Target, ATP synthase subunit delta from Candidatus Buchananbacteria (possibly one domain of it): MKVNTKAYAIALYETIKDAKGEQSKTAIANFVALLAKKNLLPSANKIMADFTRHYNQAEGIAAITAETAKALSSEEKDELIKNLKKITGKEIELETAVKPELIGGLKLKIGDALIDGSWQNQLSTLRKKLIS

Starting design, a 93-residue minibinder: SLIVEKLLNELKNVKDDDSDKIIEIAKEIKEVLDKNPKDIVETEIGEELMDKVVEYKIKNKDLKLNEKVGKILTVAYSKYLFLKYLFIVLRKQ

The predicted pose of the binder on its target:
């Protein structure tokens, strides 16, 4: 039977979203114990990845990875975040990675699977501004 | 691990309202948990780091410093706790 890891991730999110202090420890400990009881420990990494994705979506956070040939300066990061906030309408958690093998440019990886066509033109324009 | 020692020292010395630096530290913590979780979960220095994260989460909420910081720290701490309890359960097998 195929494991619905997203359903478990949503359940974890609903348990902890309002938890305070020690309630978070107890909730997560109980959740891991439940996974063990149901023989779902092999799915634990997938469930945690789905939890992170769901948390970000539910809290209005877009997790974006920017890969560049050279490290971005602080000003460049700030400008990128500002533009990404405008494009997505969300708070931005920006992760940067230097990939020297990139031949000029910026590669954006968006953790939110909801990328529609209206974003493609704005993202292309943003890439051109940062490459120039 | 040298990266965990670096992160702990950075978190100890960061100003309470330096939201950008704290977000950067939280992002690096999440990267370590993704790539080498035992550097944090199974070490004294990693436990000390995550205790400092909790201290900052509480201060950030009590002083209402930055809601984004609070959310990002919650994800990092939740990943840590999940892995901590996962490893405990796996060792008991």

The site has a largely greasy helical face, running through target Ile28, Val32, Leu41, Met48, Phe51 and Tyr55, and an acidic strand bearing target Glu91, Glu93 and Glu95. The binder lays its fifth helix along that face, while its second helix meets the strand. Every structure and binding verdict here comes from a computed model of the interface, with nothing measured. The starting design is the current lead until a mutant beats it.

## Mutant 1

With K71I, I72H and K79V, the design is predicted to bind far worse. Binder Lys71 loses the charge that pairs with target Glu59, and valine is shorter than the Lys79 that reaches target Met48. No reliable pose emerges, so these are only possible causes.

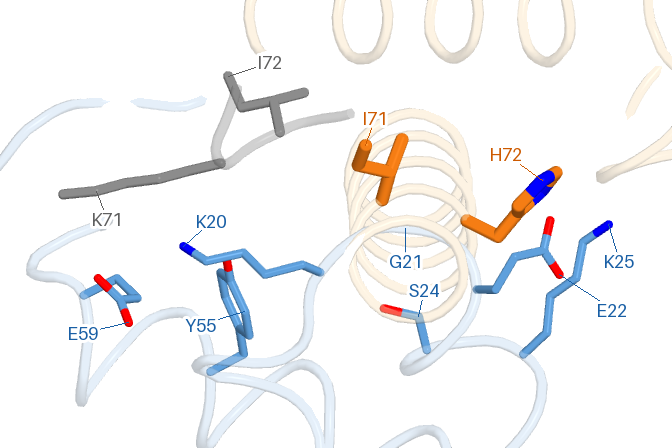
I72H and K71I overlaid on the lead's pose near target Lys25, Tyr55 and Glu59, with old side chains gray, new ones orange and target residues blue. The close-ups each come from a single predicted structure, whose polar contacts are dashed; some don't hold up in repeat predictions, and the text doesn't count them.

## Mutant 2

Y77R, L81D and Y85D give a mutant predicted to bind far worse, with no dependable placement. In the current lead, binder Leu81 and Tyr85 both rest against target Ile28. Aspartates there would bring charge onto an oily surface, probably at a high cost in shed water.

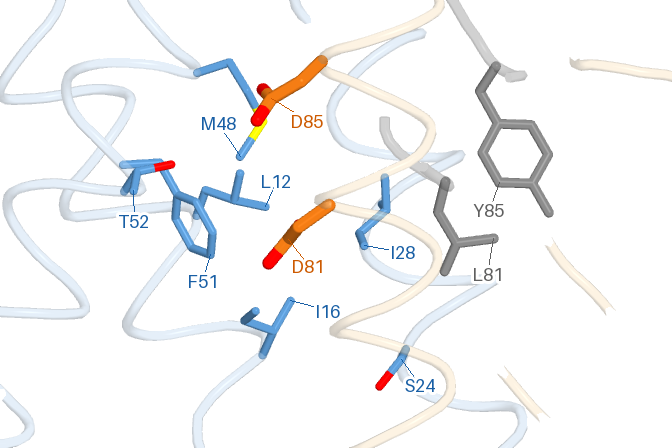
Y85D and L81D overlaid on the lead's pose near target Ile28, Met48 and Phe51.

## Mutant 3

The K68A, I72M and K79M mutant is predicted to bind much worse. It gives up the binder lysines lying against target Glu91 and Met48. Methionine might seem a natural partner for the latter, but the complex is too uncertain to explain the drop.

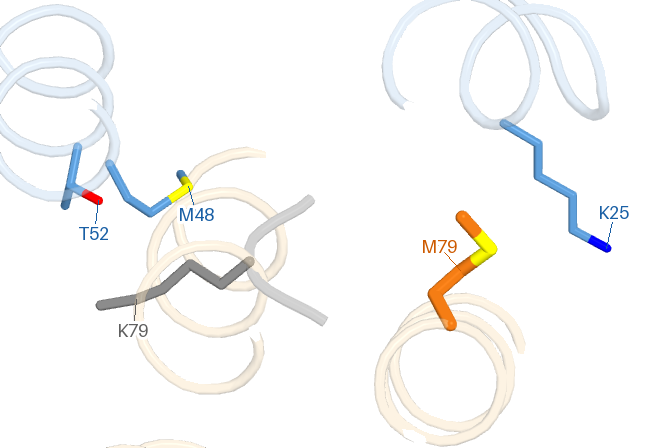
K79M overlaid on the lead's pose near target Met48 and Thr52.

## Mutant 4

Combining K27E, K71P and L90A yields a design predicted to bind far worse. No trustworthy pose remains. Binder Glu27 would face the like charge of target Glu95, while Pro71 removes the salt bridge to target Glu59 and may distort the binder's helix.

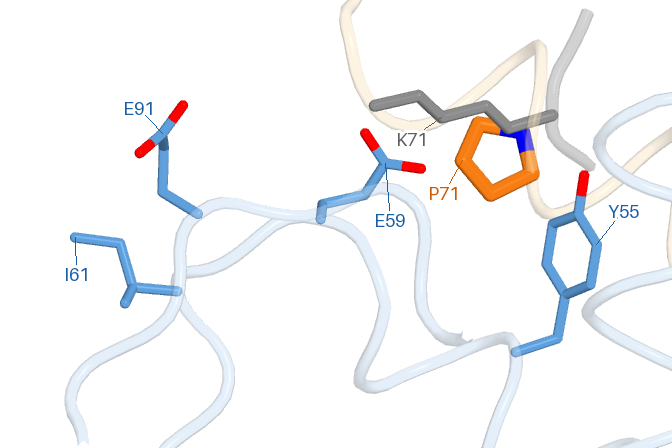
K71P near target Tyr55, Glu59 and Ile61.

## Mutant 5

Next come K71R, I72L and K79D, together predicted to bind far worse. The binder sits differently, and none of the new residues holds a consistent target contact. Arginine preserves the charge of binder Lys71, yet in this combination the pairing with target Glu59 disappears.

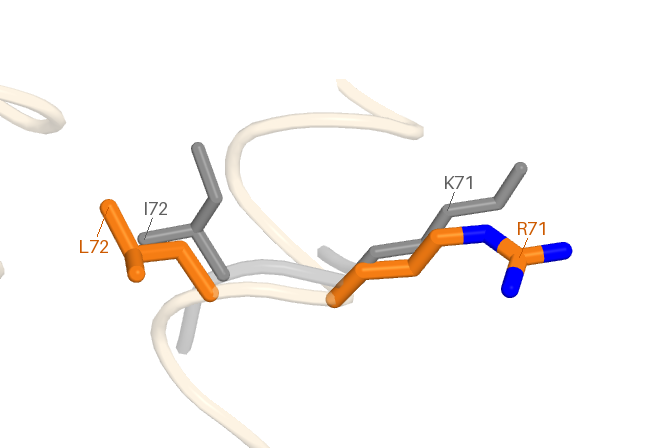
K71R and I72L, with the old binder laid onto the new pose and no target residue near enough to draw.

## Mutant 6

With K68A, S78Y and L83Y, the design is predicted to bind better. Binder Ser78 meets only target Phe51, whereas Tyr78 also reaches target Ile16 and Ile28, apparently filling hydrophobic space that serine leaves open. Binder Leu83 has no regular partner, but Tyr83 leans on target Met48 and hydrogen-bonds to Asn45. Binder Ala68 still touches target Glu91.

The tyrosines are the likely contributors, though neither is tested alone. All three replacements carry forward in the current lead.

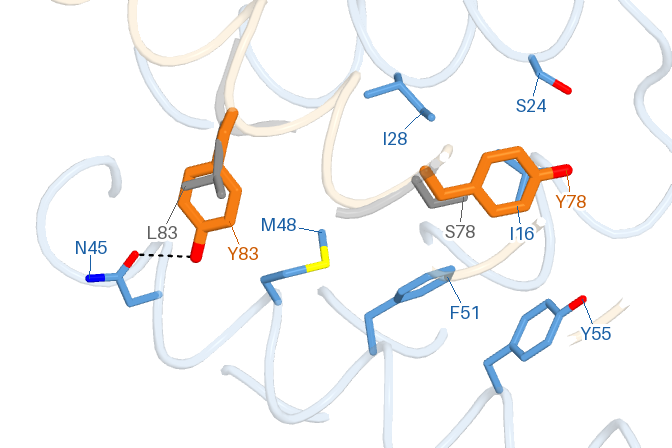
S78Y and L83Y near target Ile16, Ile28, Asn45, Met48 and Phe51.

## Mutant 7

K27M, K71H and L86V leave the design predicted to bind far worse. The pose changes, and binder Val86 lands on target Ile28 and Phe51, away from the Leu41 and Ala44 that leucine covers. Binder His71 loses lysine's salt bridge and backbone hydrogen bond with target Glu59, which may help hold the helix in place.

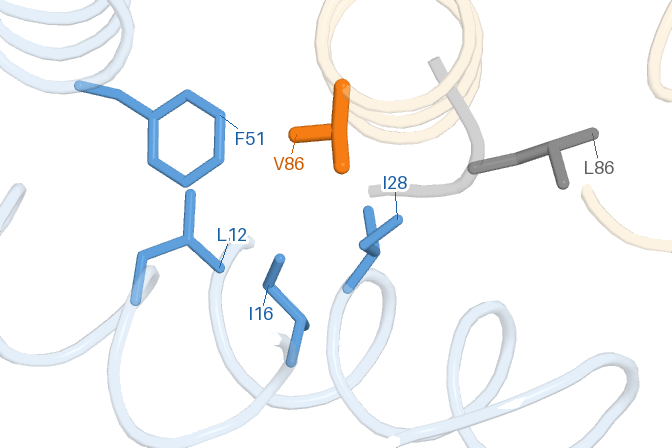
L86V near target Ile28 and Phe51, with the old binder laid onto the new pose.

## Mutant 8

A mutant carrying K27N, L81D and V89K is predicted to bind much worse and finds no convincing position. Binder Leu81 and Val89 normally cover target Ile28 and Val32, respectively. Charged replacements probably suit neither spot, since those hydrocarbon side chains offer no compensating polar bonds.

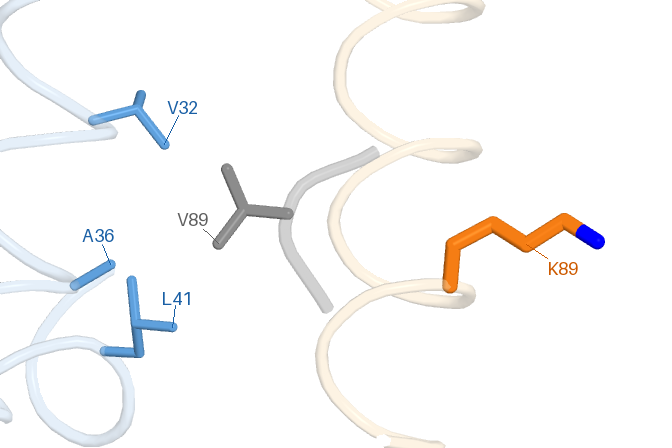
V89K overlaid on the lead's pose near target Val32, Ala36 and Leu41.

## Mutant 9

L81F, F82L and Q93M are together predicted to bind far worse. In the current lead, binder Phe82 nestles among target Ile28, Phe31, Val32, Leu35, Ala44 and Met48. Leucine is also greasy but may fill this pocket less well, though the uncertain pose cannot confirm that.

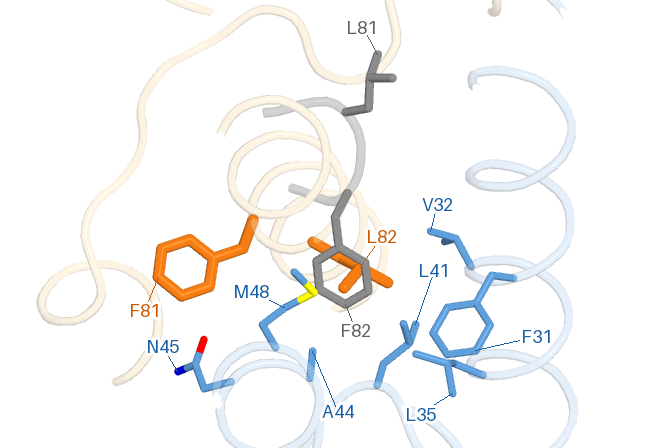
F82L and L81F near target Phe31, Val32, Leu35 and Met48.

## Mutant 10

After K79R, Y83K and Y85A, the design is predicted to bind far worse, without a credible pose. Two binder rings vanish: Tyr83 from beside target Asn45 and Met48, and Tyr85 from above target Ile28, Ala29 and Val32. Alanine is probably too small to cover that stretch.

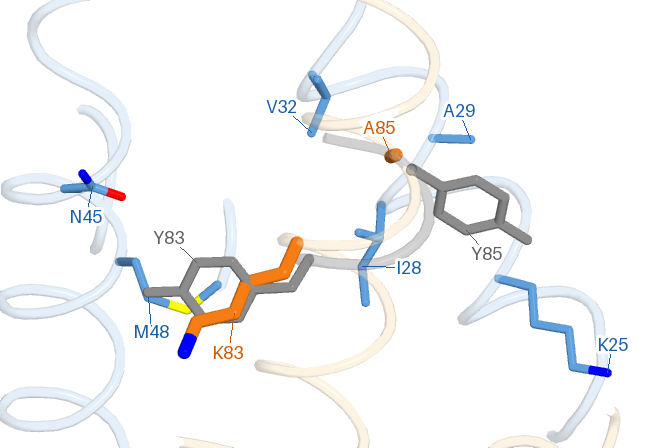
Y85A and Y83K near target Ile28, Val32, Asn45 and Met48.

## Mutant 11

K71Q, Y78I and F82V produce a mutant predicted to bind far worse. Its placement is unresolved. Binder Tyr78 and Phe82 both press on target Ile28, and smaller branched residues may leave gaps around it. Glutamine also lacks the charge that binder Lys71 offers target Glu59.

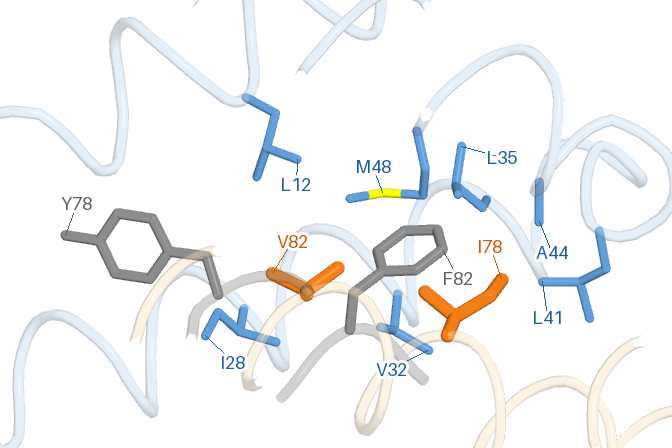
F82V and Y78I near target Ile28, Val32, Leu35 and Met48.

## Mutant 12

With K27L, L81V and F82Y, the mutant is predicted to bind much worse. In an altered pose, binder Tyr82 lies on target Ile28 and Ala29, while binder Val81 moves over to target Val32, Leu41 and Ala44. The pocket that holds phenylalanine may not accommodate an added hydroxyl.

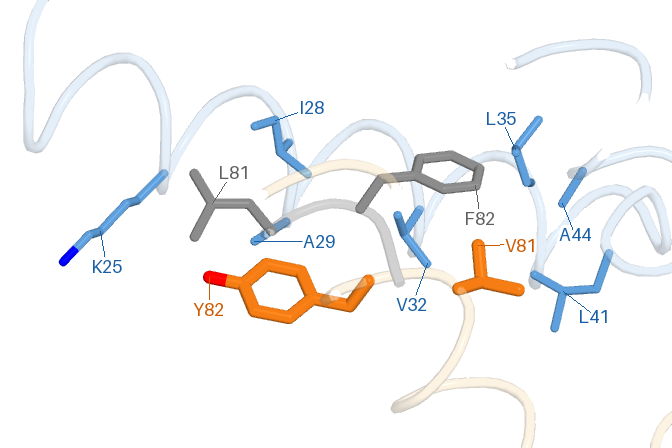
F82Y and L81V near target Ile28, Ala29, Val32 and Leu41.

## Mutant 13

The K79E, L90K and Q93K combination is predicted to bind far worse, and the model cannot place it firmly. Binder Lys90 puts charge where leucine meets target Leu41. Binder Glu79 reverses the charge and shortens the chain beside target Met48 and Thr52. Either could contribute.

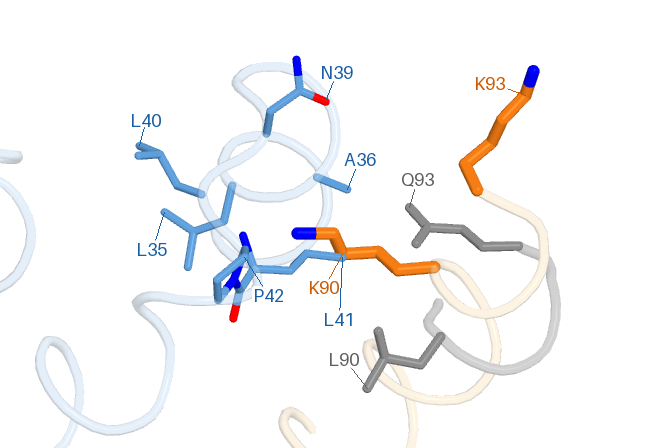
L90K and Q93K overlaid on the lead's pose near target Ala36 and Leu41.

## Mutant 14

I72Y, L81A and F82Y make the design one that is predicted to bind far worse, with no settled pose. Binder Ala81 offers little to target Lys25 and Ile28. The hydroxyl at binder position 82 is again suspect, but both mutants carrying it also shrink Leu81, so the effects cannot be separated.

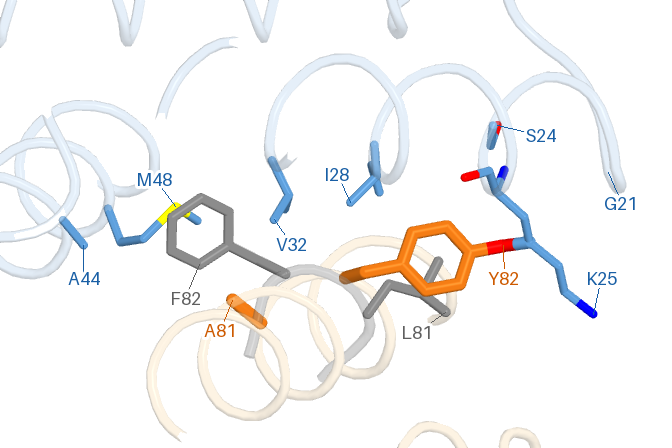
F82Y and L81A near target Lys25, Ile28, Val32 and Met48.

## Mutant 15

N66D, E67K and V75L give a design predicted to bind better. Binder Leu75 extends valine's contact with target Tyr55 to Phe51 and Thr52. Binder Asp66 forms a salt bridge with target Lys85, although it sits near the like-charged Glu91. Binder Lys67 settles against that glutamate, where the old Glu67 has no stable contact.

Elsewhere, binder Lys27 pairs with target Glu95, and binder Tyr78 reaches target Tyr55. Binder Lys71 gains a backbone hydrogen bond to that tyrosine but no longer lies against target Glu59, and binder Ala68 leaves target Glu91. Fuller packing and better-matched charges may both help. This mutant becomes the current lead.

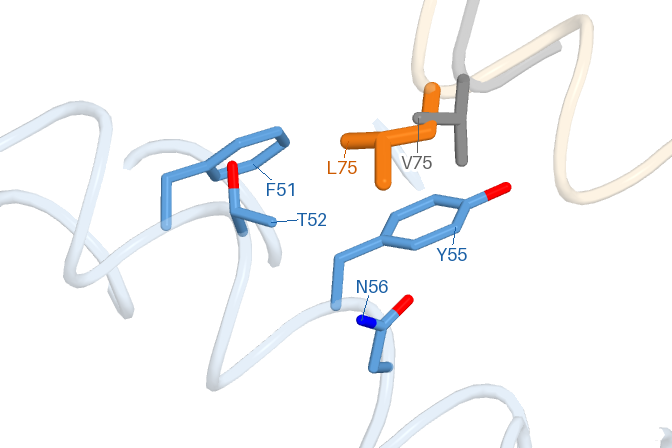
V75L near target Phe51, Thr52 and Tyr55.

## Mutant 16

With I72M, K79R and I88E, the design is predicted to bind worse. Binder Met72 still touches target Glu93, binder Arg79 keeps its contact with target Met48 and hydrogen bond to Thr52, and binder Glu88 has no steady partner. These local contacts do not explain the decline. It may reflect the second helix loosening, as binder Glu24 and Lys27 lose salt bridges to target Lys77 and Glu95, and binder Ile23 leaves target Glu93.

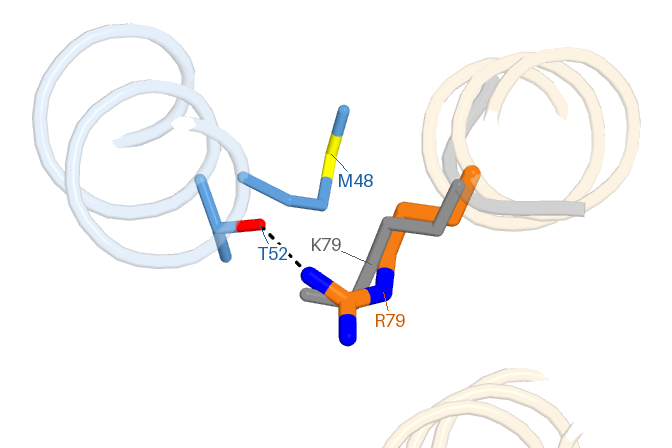
K79R near target Met48 and Thr52.

## Mutant 17

The I23Y, L81Y and Y83F mutant is predicted to bind about as well as the current lead. Binder Tyr23 trades contact with target Glu93 for Ile81 and hydrogen-bonds to the backbone of target Ile92 and Leu94. Binder Tyr81 keeps leucine's packing and adds a hydrogen bond to target Lys25.

However, binder Phe83 cannot hydrogen-bond to target Asn45, and binder Glu24 loses its salt bridge to target Lys77. Gains and losses may cancel, and the replacements are not kept.

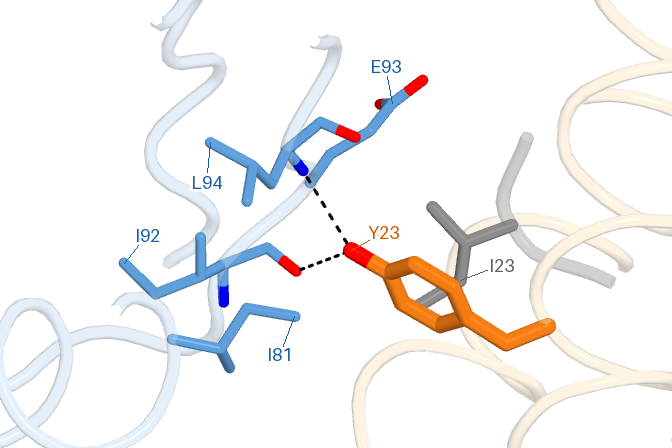
I23Y near target Ile81, Ile92, Glu93 and Leu94.

## Mutant 18

Y85F, L86F and L90V leave predicted binding essentially unchanged. Binder Phe85 keeps tyrosine's contacts with target Lys25, Ile28, Ala29 and Val32, suggesting that the hydroxyl matters little. Binder Phe86 adds target Leu41 to its contact with Ala44, while binder Val90 now only grazes that leucine. The current lead stands.

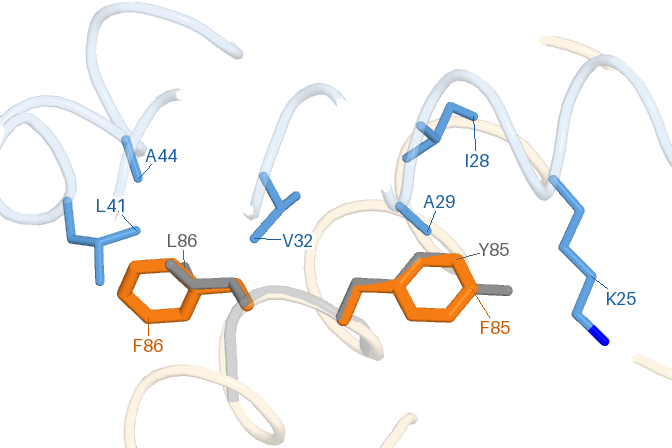
Y85F and L86F near target Ile28, Val32, Leu41 and Ala44.

## What the target favors

Mutant 15 is the best overall, carrying N66D, E67K, K68A, V75L, S78Y and L83Y. It has a confidently modelled interface and is predicted to bind far better than the start.

Final design: SLIVEKLLNELKNVKDDDSDKIIEIAKEIKEVLDKNPKDIVETEIGEELMDKVVEYKIKNKDLKLDKAVGKILTLAYYKYLFYKYLFIVLRKQ

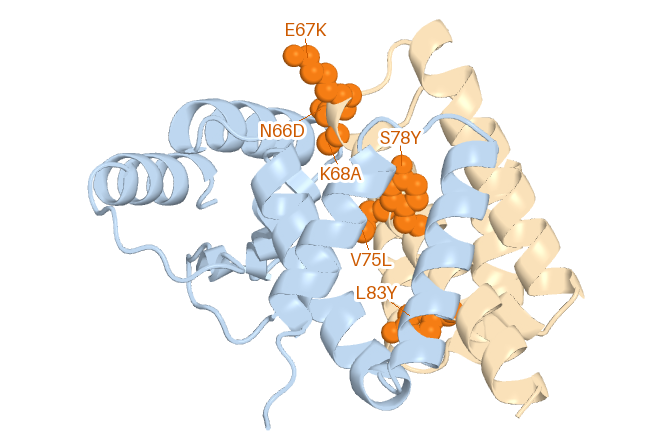
The whole final complex, with the target pale blue, the binder pale orange and side chains that differ from the start as orange spheres.

Because replacements always come in groups, preferences at single positions are inferences. The predictions favor a well-filled hydrophobic stripe on the binder's fifth helix: Leu75 against target Phe51 and Tyr55, Tyr78 reaching target Ile16 and Ile28, and Phe82 in the pocket around target Phe31 and Leu35. Binder positions 83 and 85 suit aromatic rings, and position 81 accepts leucine or tyrosine. Nonpolar residues at binder positions 86, 89 and 90 cover target Ala44, Val32 and Leu41.

Around the edge, the predictions favor complementary charges, with binder Lys27, Lys30 and Lys67 facing the acidic strand, and binder Glu24 and Asp66 meeting target Lys77 and Lys85. Binder Lys71, near target Glu59, and Lys79, on target Met48 and Thr52, are best retained along with Phe82, since every mutant altering any of them is predicted to bind worse. The models argue against putting charge into the greasy stripe, trimming its rings to small side chains, or placing proline within the contact helix.